Target, a cupin domain-containing protein from Chloroflexota (the sequence may be one domain of it): MVPKRSPAKRWCYSKDRAKRKEGESPMDPIRRRDAALATAMPWGRIQWLVTGEAQPGANVTFGFVEIEPGAKNPLMRHPNCDEVLYLLEGELDHSLEGKRYRLKPGDSIFIPRGARHDANNPGTVTARMVVAYDTGNRKIEILDGGAD
Starting binder, a minibinder of 87 residues: VEDDELTEDERELLAILQRVANAGVIVPPEDDDDGADTPEAAFKQYESSFKPAGLSEEEIQRIRRRFRRNLRETRRAIRRLIRLLYF

Cupins are a large family of proteins built around a small beta-barrel. The site on this target combines a greasy patch of strand residues, including Ile46, Trp48, Val65, Ile67 and Val131, with the loops around it. One loop stretch runs from Ala36 to Trp43, another carries Pro74, Met76 and His78, and a third runs from Asn137 to Ala147. Charge is sparse but present: Arg31, Glu53, Arg138 and Lys139.

The starting binder meets this site mainly with its C-terminal end. Phe87, its last residue, sits among the strand residues, and Tyr86, Leu85, Leu84, Arg83 and Arg80 line up just before it. Leu6, Gln18 and Asn22 touch the Leu37 to Pro42 stretch. Structures and outcomes alike are computed, not measured: each effect on binding is a prediction, scored from a modelled interface. Every mutant below is compared with the incumbent, the best design so far, which at this point is the starting binder.

The first mutant carries two mutations near the C-terminus, Leu84 to Val in helix 4 and Tyr86 to His in the loop after it. It ranks worse than the incumbent, which stays. In the incumbent, Leu84 lies against the target's Trp48, while Tyr86 covers Pro74, Met76 and Ile142. In the mutant the binder settles differently: Val84 touches Thr39 instead, though its backbone now hydrogen-bonds to Trp48, and His86 trades Pro74 for Ile140. The backbone bond from position 86 to Arg138 survives. A smaller side chain and a more polar one probably suit this greasy surface less well, but the two effects can't be separated.

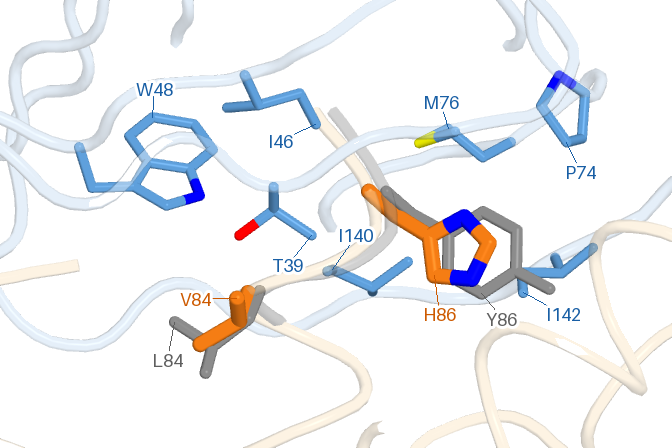
Close-up of Leu84 to Val and Tyr86 to His near target residues Trp48, Met76, Ile140 and Ile142, with the old side chains gray, the new ones orange and the target's residues blue. Only one of the repeated predictions is pictured each time, with dashes for its possible hydrogen bonds; the description keeps to bonds found in a majority of the models.

Next come Glu2 to Ile, in the N-terminal loop, and Val25 to Phe, in the loop after helix 1. This mutant ranks about level with the incumbent, so nothing is carried forward. Glu2 has no steady contact with the target to begin with, and Ile2 only grazes Arg31 and Ala54. Position 25 faces no target residue steadily, either as Val or as Phe. With so little contact gained or lost, a flat result is unsurprising.

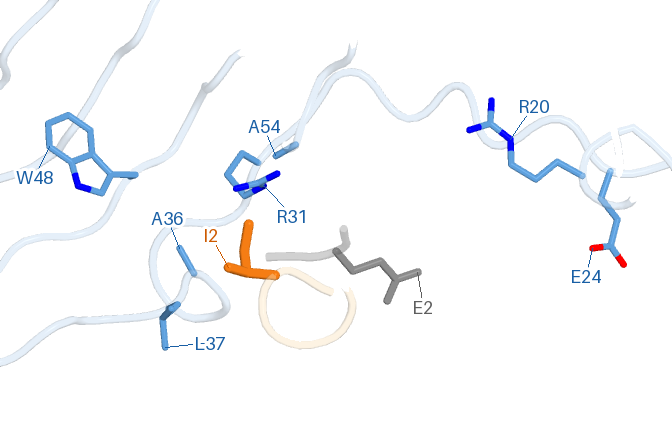
Close-up of Glu2 to Ile, with target residues Arg31, Ala36, Leu37 and Ala54 among those drawn.

Phe87 to His changes the binder's last residue. The mutant is predicted to bind far worse, and the incumbent stays. Phe87 is the most buried-looking contact in the design: its ring touches Trp43, Ile46, Trp48, Val65, Ile67, Asn73, Ala119 and Val131, and its backbone hydrogen-bonds to His78 and Tyr133. For His87 the model finds no placement it can trust, so no new contacts can be read. The likely reason is polarity, since His is aromatic but much less greasy than the residues around it.

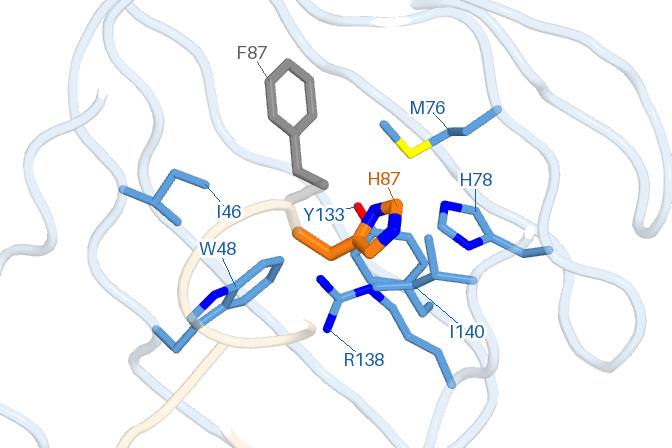
Close-up of Phe87 to His, the mutant laid onto the earlier design's pose, with target residues Ile46, Trp48, His78 and Tyr133 among those drawn.

Two neighbors in helix 4 change together in the next mutant, Leu84 to Tyr and Leu85 to Thr. It ranks worse, and the incumbent is kept. Leu84 rests against Trp48 of the target, and Leu85 against Thr39 and Met41. Neither replacement gets a dependable modelled position. Tyr is bulkier than Leu, and Thr is smaller and more polar, so either could upset this tight, greasy edge; the pair doesn't show which one matters.

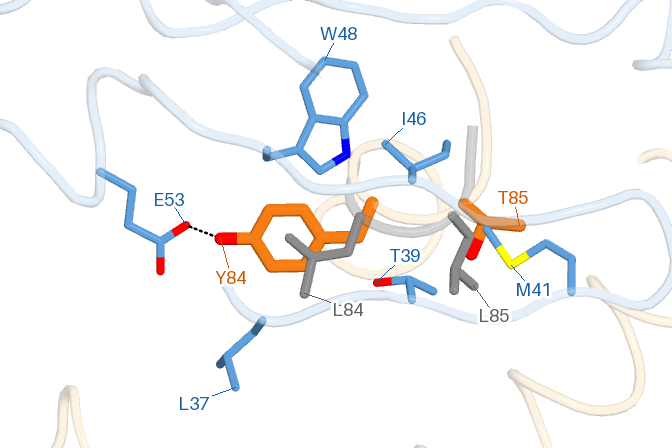
Close-up of Leu84 to Tyr and Leu85 to Thr, with target residues Thr39, Met41, Trp48 and Glu53 among those drawn.

Arg83 to Glu, in helix 4, is joined by Tyr86 to Leu. This mutant ranks far worse, leaving the incumbent in place. Arg83 makes a hydrogen bond to Asn137 and lies along Arg138, and its backbone bonds to Trp48 and Arg138. Tyr86 has the contacts described above. Once both are changed, the model no longer gives a reliable interface at either position. One mutation reverses a charge and the other removes an aromatic ring, and the drop can't be assigned to either alone.

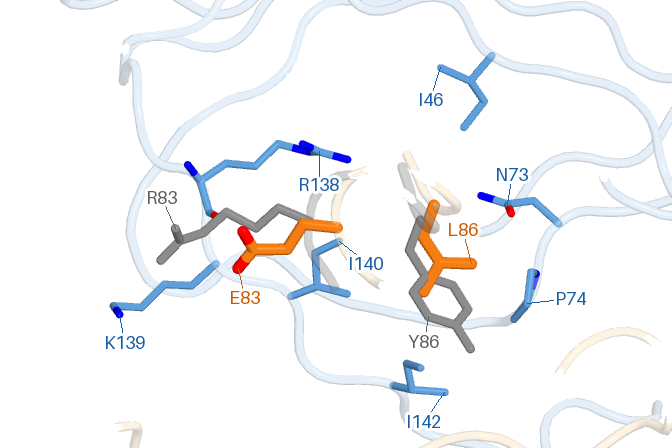
Close-up of Arg83 to Glu and Tyr86 to Leu, with target residues Pro74, Arg138, Ile140 and Ile142 among those drawn.

Phe87 to Gln returns to the last residue. Again the mutant is predicted to bind far worse, and the incumbent stands. Gln87 gets no trustworthy placement, so the wide set of contacts made by Phe87 has no visible replacement. Like His, Gln is polar, and a polar group probably pays a price for sitting among Trp43, Ile46, Trp48 and Val65.

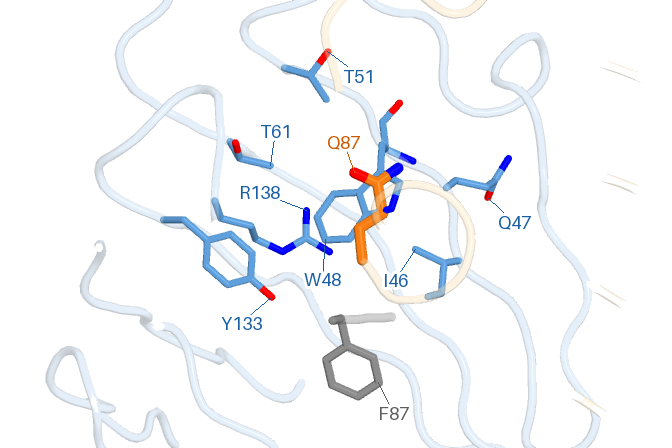
Close-up of Phe87 to Gln, the mutant laid onto the earlier design's pose, with target residues Ile46, Trp48, Thr51 and Tyr133 among those drawn.

Tyr86 to Trp is tried alone. It ranks worse, and the incumbent keeps its Tyr. At position 86 itself nothing appears to be lost: Trp86 still touches Pro74, Met76 and Ile142, and the backbone bond to Arg138 remains. The one recorded loss is next door, where Leu85 no longer reaches Thr39. Trp is larger than Tyr and may crowd the spot, but the contacts alone don't explain the result.

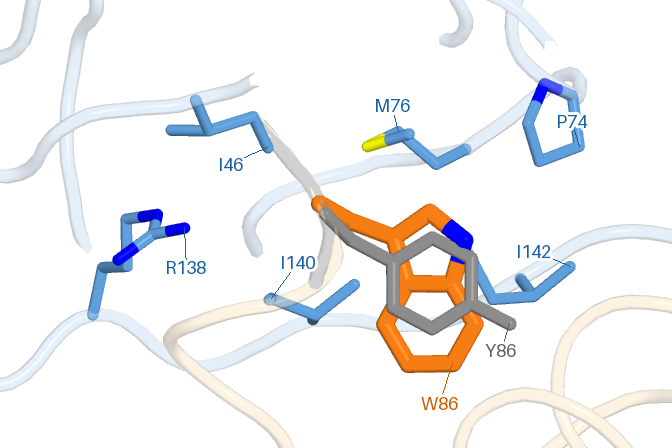
Close-up of Tyr86 to Trp, with target residues Pro74, Met76, Arg138 and Ile142 among those drawn.

Arg83 to Lys keeps the positive charge in helix 4. The mutant ranks about the same as the incumbent, which is not replaced. The binder's position shifts a little, yet Lys83 keeps the hydrogen bond to Asn137 and the backbone bonds to Trp48 and Arg138. Its side chain rests on Ile140 rather than Arg138. The two residues share a long chain and a positive charge, which probably makes them interchangeable here.

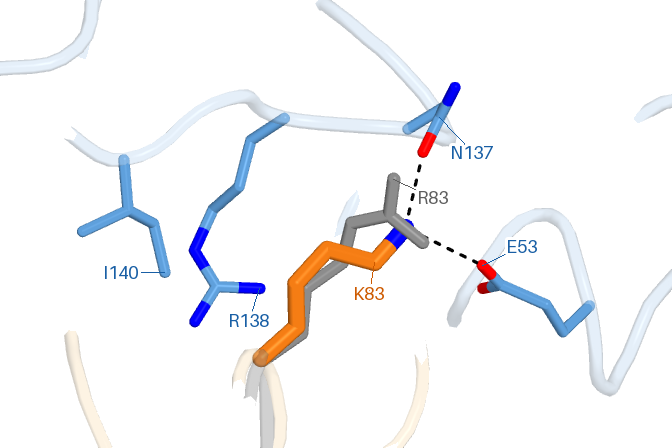
Close-up of Arg83 to Lys near target residues Glu53, Asn137, Arg138 and Ile140.

Asp3 to Ser, in the N-terminal loop, comes with Ala21 to Met, in helix 1. No real change is predicted, and the incumbent stays. Asp3 only brushes Arg31, and Ser3 loses even that. Ala21 has a marginal touch on Met41, which Met21 turns into a proper contact. The binder also moves, bringing Ile26 against Gly145. A small loss of charge contact may offset the greasy gain, but the paired mutations leave that open.

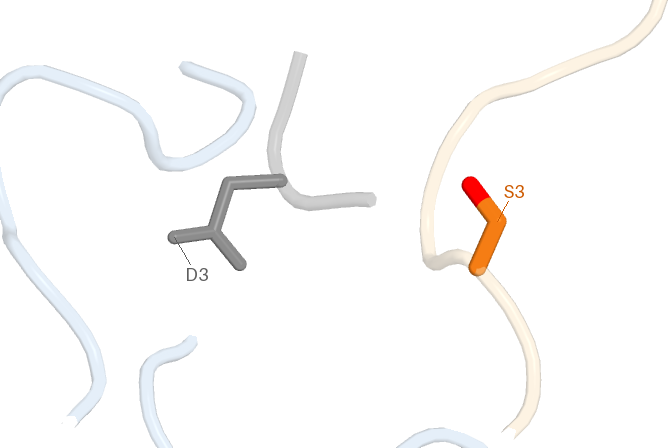
Close-up of Asp3 to Ser, the old binder laid onto the new pose, where no target residue lies close enough to be drawn.

Glu2 to Thr revisits the N-terminal loop. This mutant ranks better and becomes the new incumbent. Where Glu2 had no steady partner, Thr2 sits against the target's Arg31. The binder shifts as well, and its Glu5 now forms a salt bridge with the same Arg31. That pairing of opposite charges is a plausible source of the gain, though it arises at a neighboring residue and not at the mutation itself.

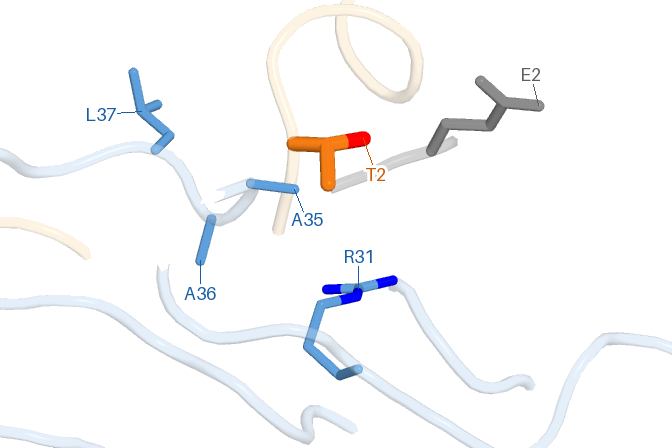
Close-up of Glu2 to Thr, the old binder laid onto the new pose, near target residues Arg31, Ala35, Ala36 and Leu37.

With Thr2 now in the background, Arg79 to Phe is made in helix 4. It ranks about level with the incumbent, so it isn't kept. Neither Arg79 nor Phe79 has a steady contact with the target. The changes lie in helix 1, where Ala21 gains Met41 and Asn22 loses Pro42. A residue that doesn't reach the target has little direct means of improving the interface, which fits the flat outcome.

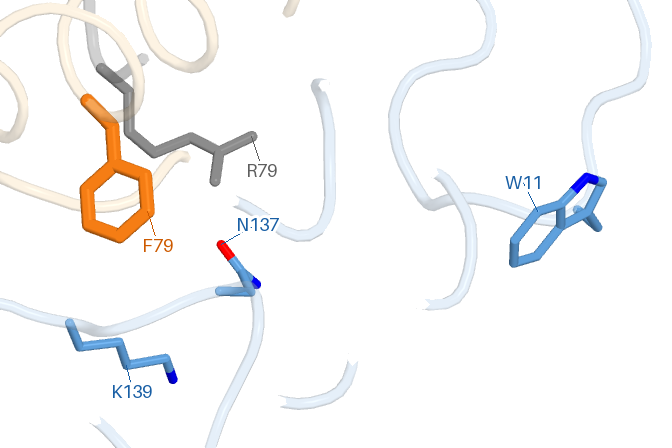
Close-up of Arg79 to Phe near target residues Trp11, Asn137 and Lys139.

Asn22 to Met, in helix 1, is predicted to bind better and replaces the incumbent. Asn22 touches only Pro42 on the target. Met22 reaches Ala40 and Met41 as well, while Ala21 gains contact with Met41 and Pro29 with Ile142. A long, greasy side chain probably suits this mostly nonpolar loop better than a short polar one.

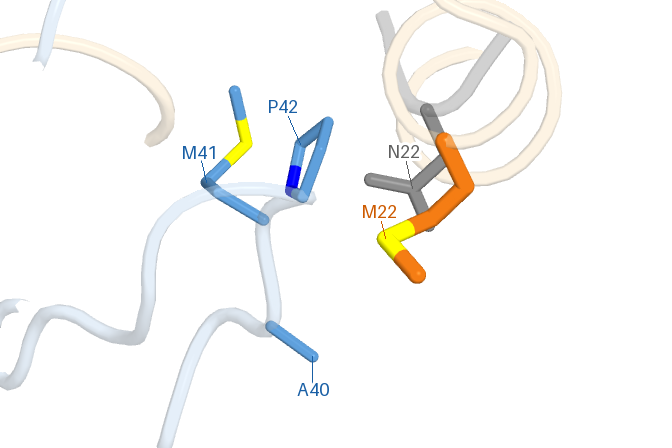
Close-up of Asn22 to Met near target residues Ala40, Met41 and Pro42.

Leu14 to Tyr, in helix 1, and Pro52 to Lys, in helix 2, are added together to the design with Thr2 and Met22. The mutant ranks better, and both mutations are carried forward in a new incumbent. Leu14 merely skims Leu37, whereas Tyr14 lies firmly against it and hydrogen-bonds to Thr39. Position 52 has no steady target contact before or after. Thr2 also gains Ala35, and Leu6 gains Leu37. Tyr offers both a greasy ring and a polar group, so it is the likelier contributor, but Lys52 was never tested alone.

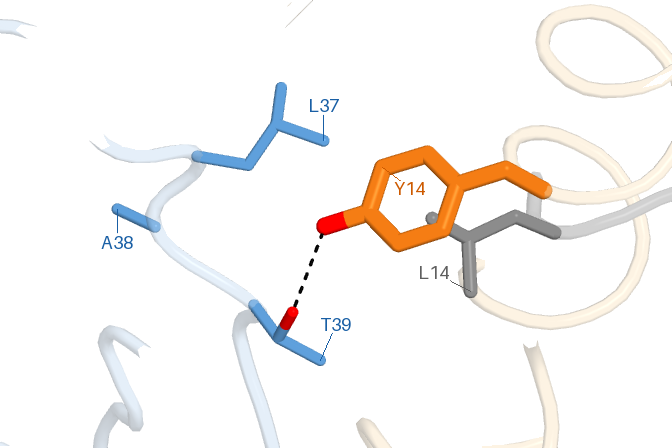
Close-up of Leu14 to Tyr near target residues Leu37, Ala38 and Thr39.

Ile26 to Asn falls in the loop after helix 1. It ranks worse than the incumbent, which stays. Ile26 rests on Pro74, Ile142, Gly145 and Gly146, and Asn26 keeps only Ile142. Farther away, Val1 loses its backbone bonds to Leu37 and Trp48, and Thr2 loses Arg31. Some contacts appear in exchange, including a hydrogen bond from Glu5 to the backbone of Leu37, but they don't make up for the losses. A polar side chain probably fits this spot less well than Ile.

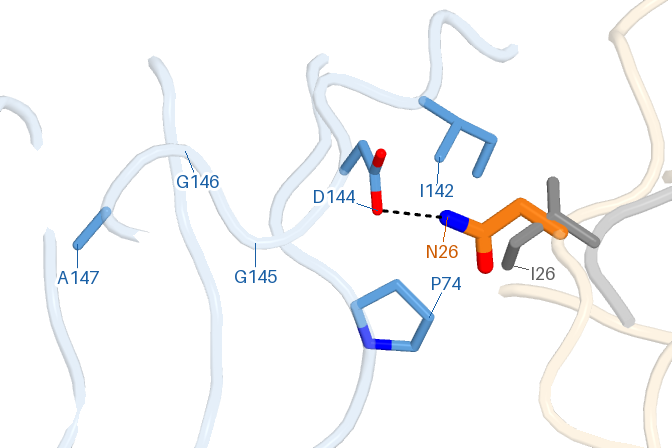
Close-up of Ile26 to Asn, with target residues Pro74, Ile142, Gly145 and Gly146 among those drawn.

Val1 to Met alters the binder's first residue. The mutant ranks far worse, and the incumbent holds. Val1 works through its backbone, with hydrogen bonds to the backbones of Leu37 and Trp48. Met1 loses both and instead lays its side chain on Leu37. Gln18 also lets go of Thr39, while Ile26 picks up Asp144. The longer side chain may push the chain end out of its place, so that a greasy contact is gained at the cost of two backbone bonds.

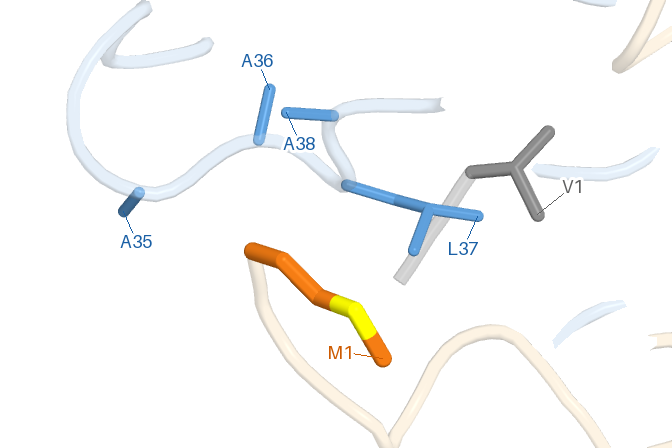
Close-up of Val1 to Met, the old binder laid onto the new pose, near target residues Ala35, Ala36, Leu37 and Ala38.

Arg83 to Phe removes the charge from this helix 4 position. It is predicted to bind far worse, and the incumbent is unchanged. In the current background Arg83 forms a salt bridge with Glu53 and a hydrogen bond to Asn137. Phe83 has neither, keeping only the contact with Ile140 and the backbone bond to Arg138. Val1 again loses its backbone bonds, and Thr2 loses Arg31. Phe has no charge to offer Glu53, which probably accounts for part of the drop.

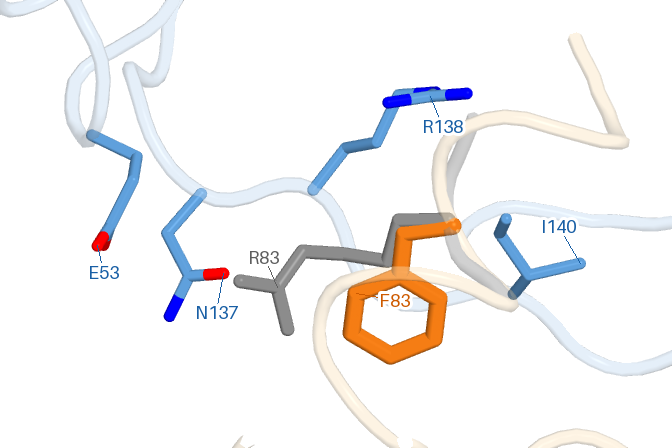
Close-up of Arg83 to Phe near target residues Glu53, Asn137, Arg138 and Ile140.

The overall best is therefore the incumbent with Glu2 to Thr, Leu14 to Tyr, Asn22 to Met and Pro52 to Lys. It ranks far better than the starting binder, and its modelled interface is a confident one. Phe87 still fills the greasy patch, Arg80 and Arg83 both pair with Glu53, and the N-terminal loop and helix 1 now hold the stretch from Arg31 to Pro42 much more fully.

Best binder: VTDDELTEDERELYAILQRVAMAGVIVPPEDDDDGADTPEAAFKQYESSFKKAGLSEEEIQRIRRRFRRNLRETRRAIRRLIRLLYF

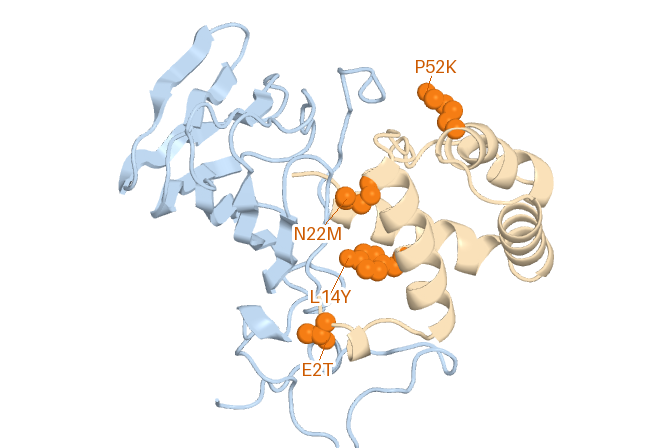
The whole final complex, with the target pale blue, the binder pale orange and the side chains that differ from the start shown as orange spheres.

What the predictions favor is a binder that anchors its C-terminal end in the greasy strand patch and then secures the loops around it. Position 87 wants Phe; the polar His and Gln are both far worse there. Position 86 does best as Tyr. Trp alone is worse, while His and Leu were tried only alongside other mutations, so their own effects are uncertain. Positions 84 and 85 seem to want Leu, but every change there was also made in a pair.

Position 83 calls for a long, positively charged side chain. Arg and Lys rank alike, Phe is far worse, and Glu is part of a far worse pair. Arg80, which also pairs with Glu53, is untested but seems worth keeping.

On the other side of the site, the predictions favor Met at position 22, against Ala40, Met41 and Pro42, and Ile at position 26, near Pro74 and the glycines. Tyr14 looks useful for touching Leu37 and bonding to Thr39, with the caveat that it arrived together with Lys52. At the N-terminus, Thr2 is favored over Glu, and Glu5 can then pair with Arg31. Val1 is best left alone, because Met there costs the backbone bonds to Leu37 and Trp48.

The things to avoid are polar side chains in the greasy patch, loss of positive charge near Glu53, and changes that disturb the N-terminal backbone. Mutations at positions that don't reach the target, such as 79, promise little.